An antibody Fv against a Phaeodactylibacter transposase family protein

Target sequence: MDYRTITSKRQFKDATSYNKADFLKLLKDYEDTYFDKYGKSYEKYIEENVLEIPKLKTLGDALFFVLFKLKNDMIWGSFGLVFNMSESAAHRNFELFLSLLEETLDKKK

Starting Fv: VH: EVKLVESGGGLVQPGGSRKLSCAASGFTLSNFLMAWVRQAPGKGPEWVAFISFDGSEIYYADTVTGRFTISRENAKNTLYLEMSSLRSEDTAMYYCARLVGVDFFNPLIQYWGQGTSVTVSS VL: DVVMTQTPLSLPVSLGDQASISCRSSQSLEDDDGNIYLHWYLQKPGQSPKLLIYKVSNRVSGVPDRFSGSGSGTDFTLKISRVEAEDLGVYFCSQTLHYPQTFGGGTKLEIK

The predicted pose of the binder on its target:
Amino acid sequence: MDYRTITSKRQFKDATSYNKADFLKLLKDYEDTYFDKYGKSYEKYIEENVLEIPKLKTLGDALFFVLFKLKNDMIWGSFGLVFNMSESAAHRNFELFLSLLEETLDKKK
Amino acid sequence: EVKLVESGGGLVQPGGSRKLSCAASGFTLSNFLMAWVRQAPGKGPEWVAFISFDGSEIYYADTVTGRFTISRENAKNTLYLEMSSLRSEDTAMYYCARLVGVDFFNPLIQYWGQGTSVTVSS
Amino acid sequence: DVVMTQTPLSLPVSLGDQASISCRSSQSLEDDDGNIYLHWYLQKPGQSPKLLIYKVSNRVSGVPDRFSGSGSGTDFTLKISRVEAEDLGVYFCSQTLHYPQTFGGGTKLEIK
Repeated sequence: MDYRTITSKRQFKDATSYNKADFLKLLKDYEDTYFDKYGKSYEKYIEENVLEIPKLKTLGDALFFVLFKLKNDMIWGSFGLVFNMSESAAHRNFELFLSLLEETLDKKK
Repeated sequence: EVKLVESGGGLVQPGGSRKLSCAASGFTLSNFLMAWVRQAPGKGPEWVAFISFDGSEIYYADTVTGRFTISRENAKNTLYLEMSSLRSEDTAMYYCARLVGVDFFNPLIQYWGQGTSVTVSS
Repeated sequence: DVVMTQTPLSLPVSLGDQASISCRSSQSLEDDDGNIYLHWYLQKPGQSPKLLIYKVSNRVSGVPDRFSGSGSGTDFTLKISRVEAEDLGVYFCSQTLHYPQTFGGGTKLEIK
């Protein structure tokens, strides 16, 4: 699922609990937290550190993925199907990118 | 250009000690998982030690546990292997190695340095 | 540790021949998601190993398409469709599914 193709304000809020403007503000903070932690953008990290291009190609994709799981309380199998990954891949990606979200929200307190 | 240059090898008596260094250039060491790998003459490579980005996770092969210590000095872009209680079976070419993820969750030895030879002999 | 067994130990060829190298693992290299973590390296004389192929069949950037990998489970093959002088050296298979990463003993590709 690609968050950039969702044009309905209602559908976007139902998927994430955020309107698109607030999501984009959070995304900026998410990207900044990543850069502060790793010294480079997520895209640069993938280029240098990973042989296979991941399903979550940008931090926007990763943030949407995490917020979607948190909003919808979907079982792991179904969640993986929505994002075109296995159940175990969905779980591992969620843990990874949830941790970054927690750090991002911590910095805002 | 990615470059890894090992130093500190040579001839050592059994029971002796050595400290190997690996100078990294063309990349920032702190952004990569790193390892030491050795290769005895005529044999396949053998993983020796692994160290995470900040040094918080370190793992050793059973054959070297308690005798070898991996460390990194990110500010100097340098990786180290301290070897003690050396044995004849530790004789090998020692490579500094940079890891890459096959995917995010499966690290693989991709880049190997030139190697430094350690010979343990009376 | 997972034992990786390569055959043959030495493979003499003429330039332009097809070459085929086999690798067997002591355990399946397939995870629950269908990923297979079998890789191939080439070590040219006097050099360190270089990664050629990851996950059975994926060539690293710059590796010619005359190199192809195949296999599943515990049995894997590297093929070189037309051997060139730059292809000579020792080939290692390796696995990264089961900690720690382990390597085969090597197959020396050499001129007849």

The site on this transposase family protein spans helices and loops from Lys37 to Pro54 and from Ser86 to Phe97. At the start, the heavy CDR-H3 backbone hydrogen-bonds to target Asn49, Leu51 and Glu52, and light Lys55 forms a salt bridge with that same glutamate. Numbering runs sequentially along each chain.

Every structure and binding outcome here is a computational prediction, not a measurement. Each variant is built on, and compared with, the incumbent, the best design so far.

1. Q: Does heavy F32H/G101L undermine what the incumbent does well?

A: No, it is predicted to keep pace, and the incumbent stays. Heavy His32 hydrogen-bonds to target Asn49, which phenylalanine only leaned against. Heavy Leu101 keeps glycine's backbone bonds and adds contact with target Val50, but heavy Val100 loses Asn49 and Val50. The gains and losses may cancel.

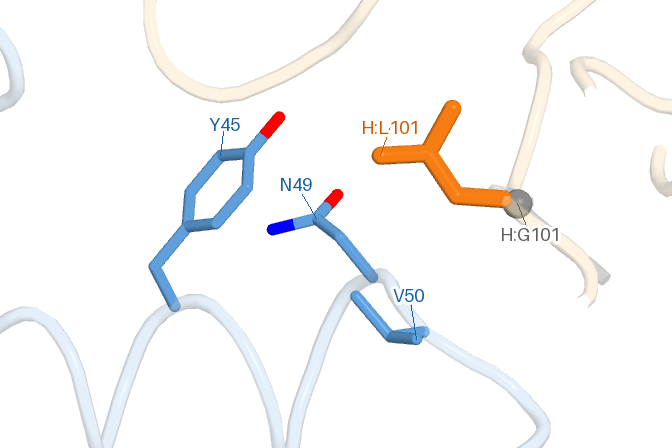
Heavy G101L near target Tyr45, Asn49 and Val50, with the old side chain gray, the new orange and target residues blue. The close-ups each come from a single predicted structure, whose polar contacts are dashed; the text goes by what most predictions agree on, which may be fewer bonds.

2. Q: Any binding penalty from heavy N31Y/G101L/D103N?

A: None; the prediction is a bonus, and this becomes the incumbent. Heavy Tyr31 shifts from target Lys40 to Tyr38 and Gly39, while heavy Leu101 covers target Tyr45 and Val50. Heavy Asn103 only grazes the target, but removes a negative charge beside its Glu52. Relieved repulsion plausibly helps, though no substitution is isolated.

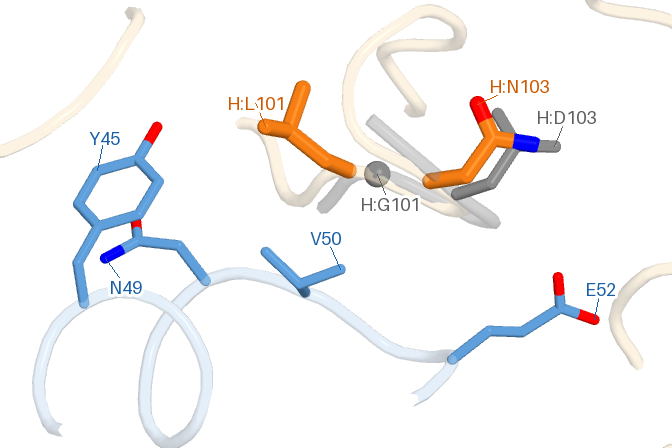
Heavy G101L/D103N near target Tyr45, Asn49, Val50 and Glu52.

3. Q: How does heavy F53T/F105S affect the bound state?

A: The modelled complex is destabilised, so the variant is dropped. Heavy Phe53 rested against target Tyr38, and heavy Phe105 against target Arg92, Asn93 and Leu96. Threonine makes no lasting contact and serine only brushes Arg92. These small polar side chains probably leave too much surface uncovered.

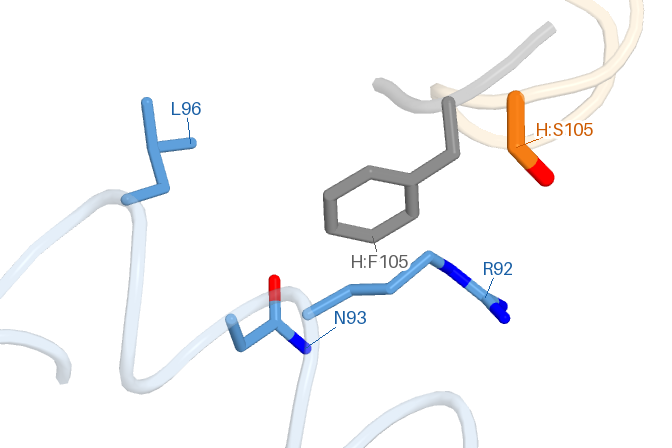
Heavy F105S near target Arg92, Asn93 and Leu96.

4. Q: Does heavy F104L weaken or strengthen the grip?

A: It strengthens the predicted grip and is carried forward. This CDR-H3 side chain gives up target Tyr42, Tyr45, Ile46 and Val50, keeps Pro54 and Leu96, and gains Phe97. A branched leucine may fit this hydrophobic patch more comfortably than a flat ring, so wider contact need not mean better contact.

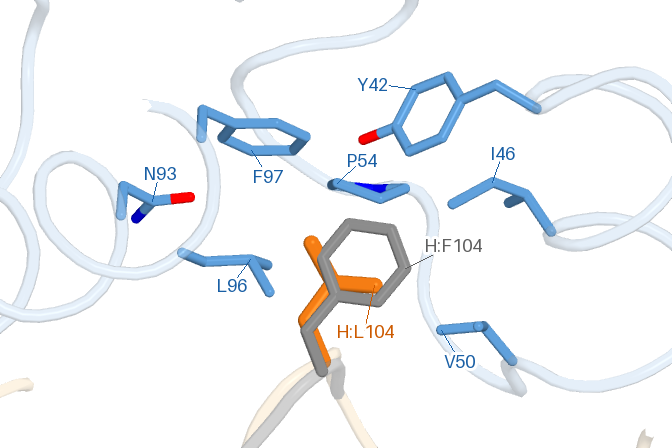
Heavy F104L amid target Tyr42, Ile46, Val50, Pro54, Asn93, Leu96 and Phe97.

5. Q: Does heavy V100H with light Y54M undermine the incumbent?

A: Yes, predicted binding suffers, and neither is kept. Heavy His100 still meets target Asn49 and Leu51, and light Met54, a framework residue, still meets Leu51. The unchanged partners do not explain the loss, though a polar ring may suit that leucine less than valine does.

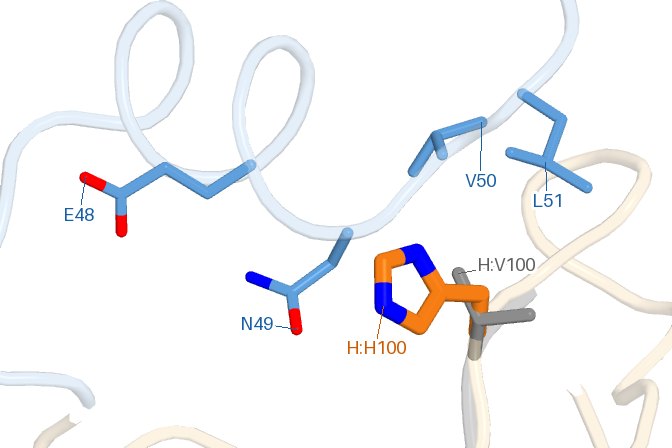
Heavy V100H near target Glu48, Asn49, Val50 and Leu51.

6. Q: Is there a binding cost to heavy L104F/F105M?

A: Yes, a large predicted penalty, and the incumbent stands. Heavy Phe104 regains target Tyr42, Tyr45 and Val50 but loses Pro54. Heavy Met105 keeps target Arg92 while losing Asn93 and Leu96. The reversion undoes an earlier gain, and losing the neighbouring ring probably adds to the cost.

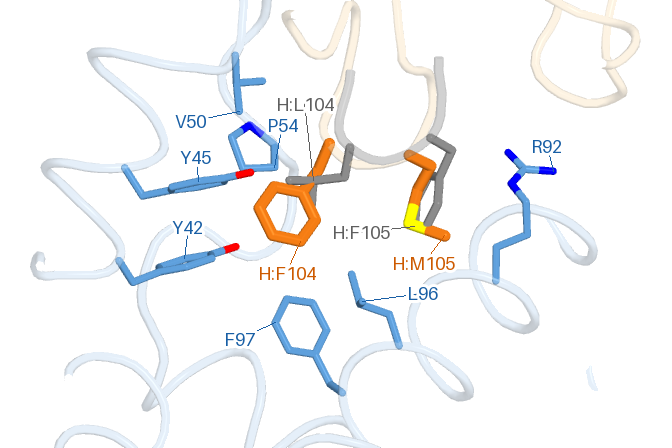
Heavy L104F/F105M amid target Tyr42, Tyr45, Val50, Pro54, Arg92, Leu96 and Phe97.

7. Q: What is the impact of light K55R on the bound state?

A: The computed bound state is essentially unaltered, so lysine stays. Arginine in this CDR-L2 position lies against target Glu52 and forms the same salt bridge. Either positive side chain appears to serve.

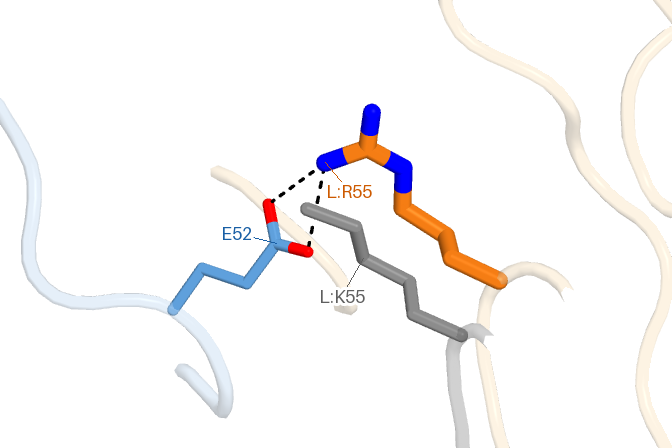
Light K55R beside target Glu52.

8. Q: Is the grip weaker or stronger with heavy F32I/L33R?

A: Stronger, by prediction, making this the new incumbent. In CDR-H1, Ile32 only skims target Asn49, where phenylalanine sat firmly, and Arg33 brushes target Tyr45, where leucine had no steady partner. Elsewhere, heavy Tyr31 gains target Lys37 and heavy Arg98 hydrogen-bonds to Asn49. The benefit may therefore be indirect, through repositioned neighbours.

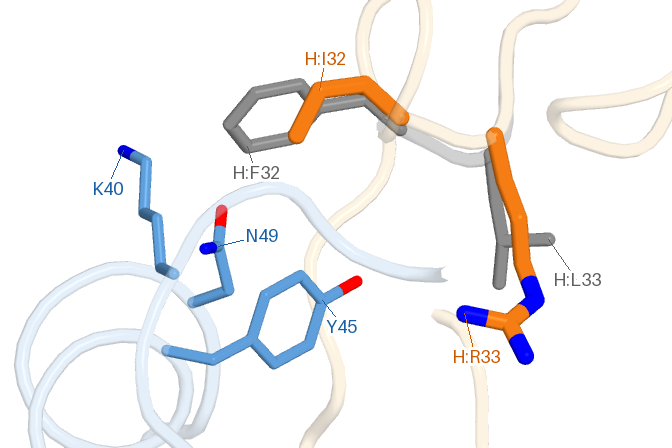
Heavy F32I/L33R near target Lys40, Tyr45 and Asn49.

9. Q: Does heavy G55S with light K55R/Q101R erode what the incumbent does well?

A: Yes, the model ranks it lower, and it is set aside. Light Arg55 preserves the bridge to target Glu52, while the other positions make no steady target contact before or after. Contacts offer no explanation, but since K55R alone is neutral, suspicion falls on its companions.

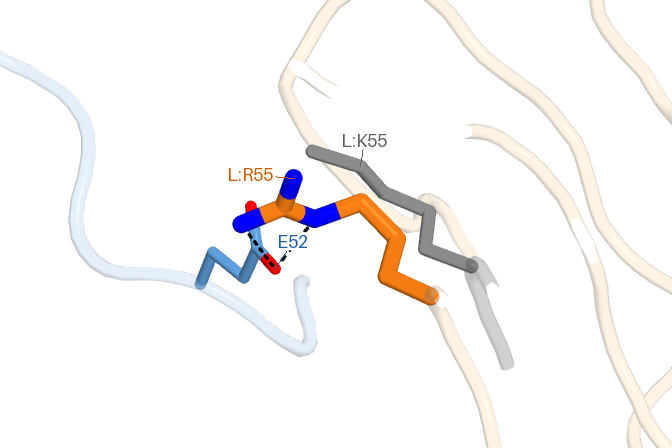
Light K55R with target Glu52.

10. Q: Any binding penalty from heavy Y31N?

A: None is predicted, and no bonus either, so tyrosine remains. Heavy Asn31 gives up target Lys37 and Gly39 but stays against Tyr38 and hydrogen-bonds to its backbone. That bond may compensate for the lost ring.

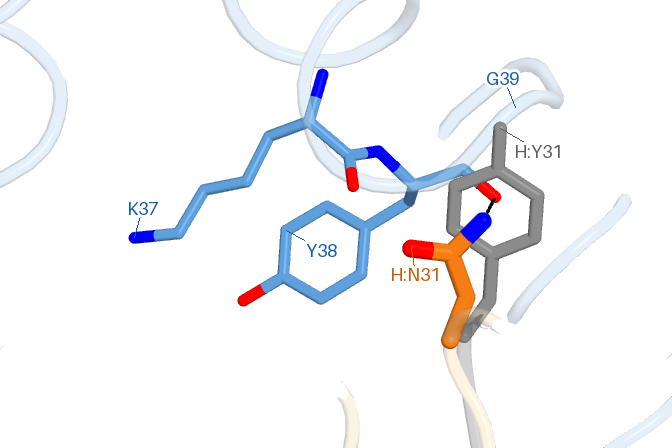
Heavy Y31N near target Lys37, Tyr38 and Gly39.

11. Q: How does the bound state respond to heavy F105D with light H98D?

A: It is strongly destabilised in the model, and both are discarded. Heavy Asp105 forms a salt bridge with target Arg92 but loses Asn93 and Leu96. Light position 98 has no steady target contact either way. The charge pair probably cannot repay the lost hydrophobic cover, though H98D may contribute.

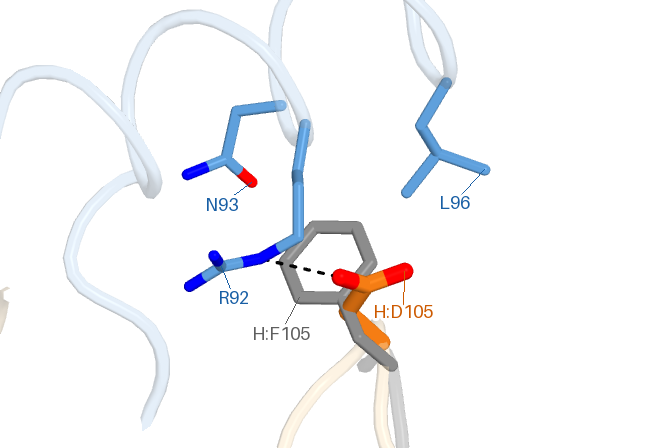
Heavy F105D near target Arg92, Asn93 and Leu96.

12. Q: Does heavy S30G/F53M with light K55R loosen or tighten the grip?

A: Neither; the predicted grip is about the same, and the incumbent holds. Heavy position 30 stays clear of the target, heavy Met53 takes over the contact with target Tyr38, and light Arg55 still pairs with target Glu52. Each contacting residue keeps its role.

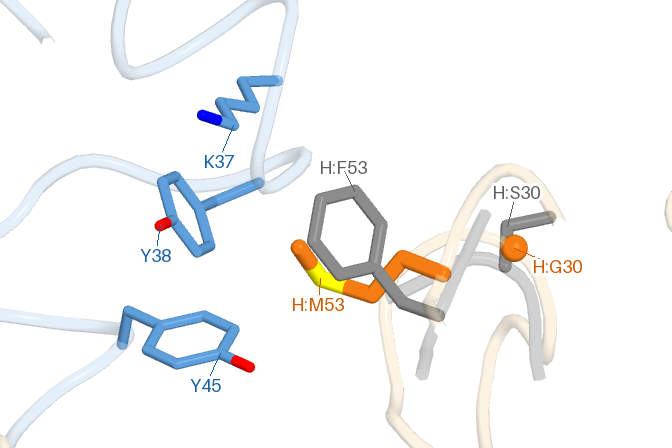
Heavy F53M/S30G with target Lys37, Tyr38 and Tyr45.

13. Q: Does heavy Y31E/F105H with light D33S undermine the incumbent?

A: Yes, computed binding weakens, so none is kept. Heavy Glu31 trades target Lys37, Tyr38 and Gly39 for a salt bridge to Lys40. Heavy His105 keeps phenylalanine's partners and hydrogen-bonds to target Asn93. Light Ser33 still bonds to target Ser86 but loses the bridge to Arg92. The new polar contacts apparently fail to offset the losses, and no single cause can be picked out.

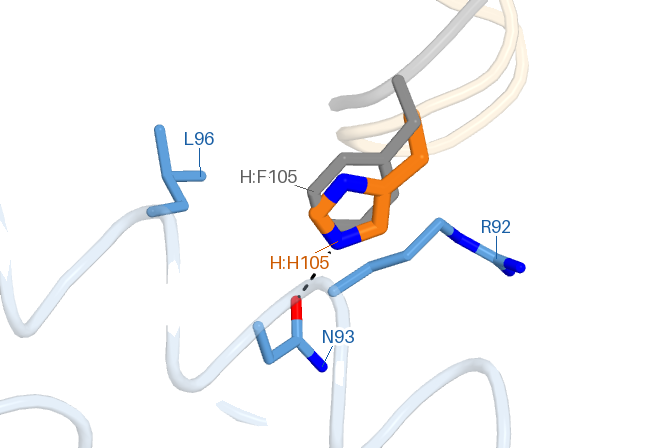
Heavy F105H near target Arg92, Asn93 and Leu96.

14. Q: Is there a binding cost to heavy F53M with light K55R/Y99R?

A: No cost is predicted, nor any gain, and the incumbent remains. Heavy Met53 and light Arg55 keep target Tyr38 and Glu52, respectively. Light position 99 makes no steady target contact as tyrosine or arginine, which may be why the added charge is tolerated.

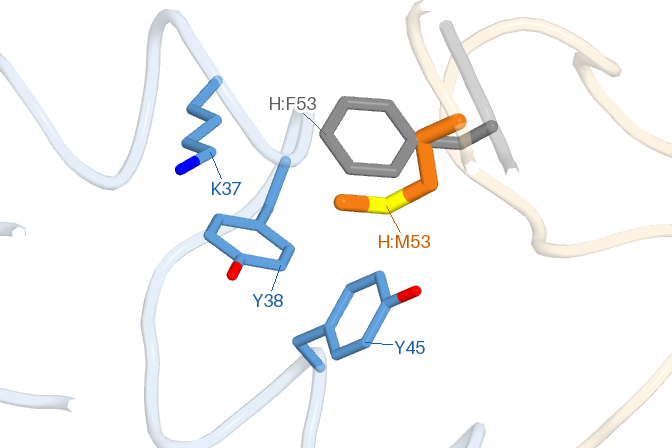
Heavy F53M near target Lys37, Tyr38 and Tyr45.

15. Q: What does heavy F53M alone do to the bound state?

A: The modelled bound state is essentially unchanged, so phenylalanine stays. Methionine lies against target Tyr38 just as the ring does. Since threonine loses that contact, this CDR-H2 position seems to need nonpolar reach more than aromaticity.

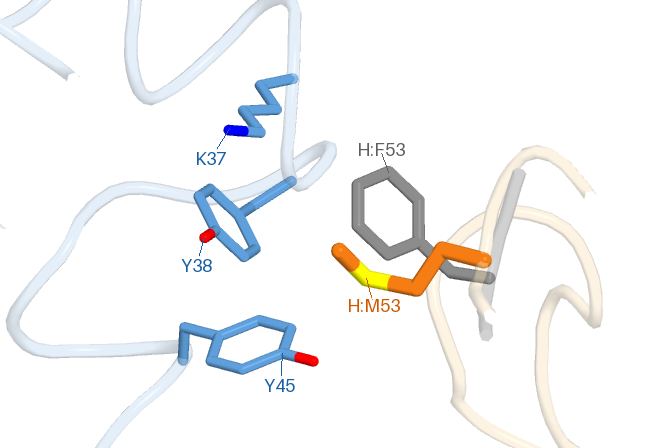
Heavy F53M with target Lys37, Tyr38 and Tyr45.

The best design overall is variant 8, carrying heavy N31Y/F32I/L33R/G101L/D103N/F104L and the original light chain. It is predicted to bind far better than the start, with a confidently modelled interface.

Final Fv: VH: EVKLVESGGGLVQPGGSRKLSCAASGFTLSYIRMAWVRQAPGKGPEWVAFISFDGSEIYYADTVTGRFTISRENAKNTLYLEMSSLRSEDTAMYYCARLVLVNLFNPLIQYWGQGTSVTVSS VL: DVVMTQTPLSLPVSLGDQASISCRSSQSLEDDDGNIYLHWYLQKPGQSPKLLIYKVSNRVSGVPDRFSGSGSGTDFTLKISRVEAEDLGVYFCSQTLHYPQTFGGGTKLEIK

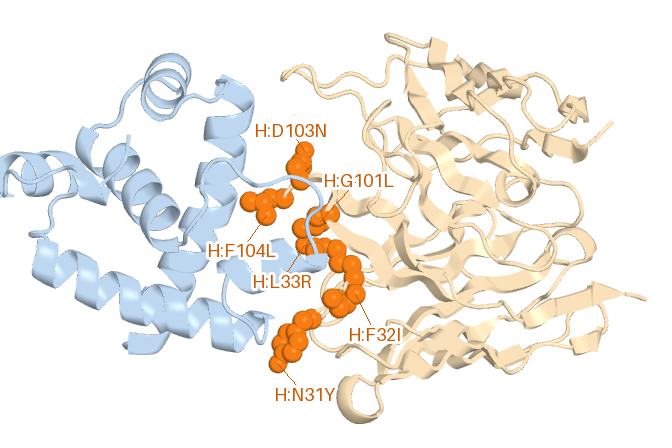
The whole final complex, with the target pale blue, the binder pale orange and side chains that differ from the start as orange spheres.

What does this target want? The predictions favor an interface carried by heavy CDR-H3: Val100 against target Leu51, backbone bonds from Leu101 and Val102 to target Asn49, Leu51 and Glu52, and Arg98 bonded to Asn49. They favor leucine at heavy 104 for target Pro54, Leu96 and Phe97, and phenylalanine at heavy 105 across target Arg92, Asn93 and Leu96.

Around that core, target Tyr38 accepts phenylalanine or methionine at heavy 53 and tyrosine or asparagine at heavy 31, while heavy Ile32 and Arg33 are favored as a pair. The modelled charges are complementary: lysine or arginine at light 55 faces target Glu52, neutral Asn103 replaces a heavy-chain acid near it, and light Asp31 and Asp33 meet target Arg92.

The predictions argue against restoring phenylalanine at heavy 104, and against trading hydrophobic cover for a salt bridge. Above all, they discourage replacing heavy Phe105: every variant that does so fares worse, although each also carries other substitutions.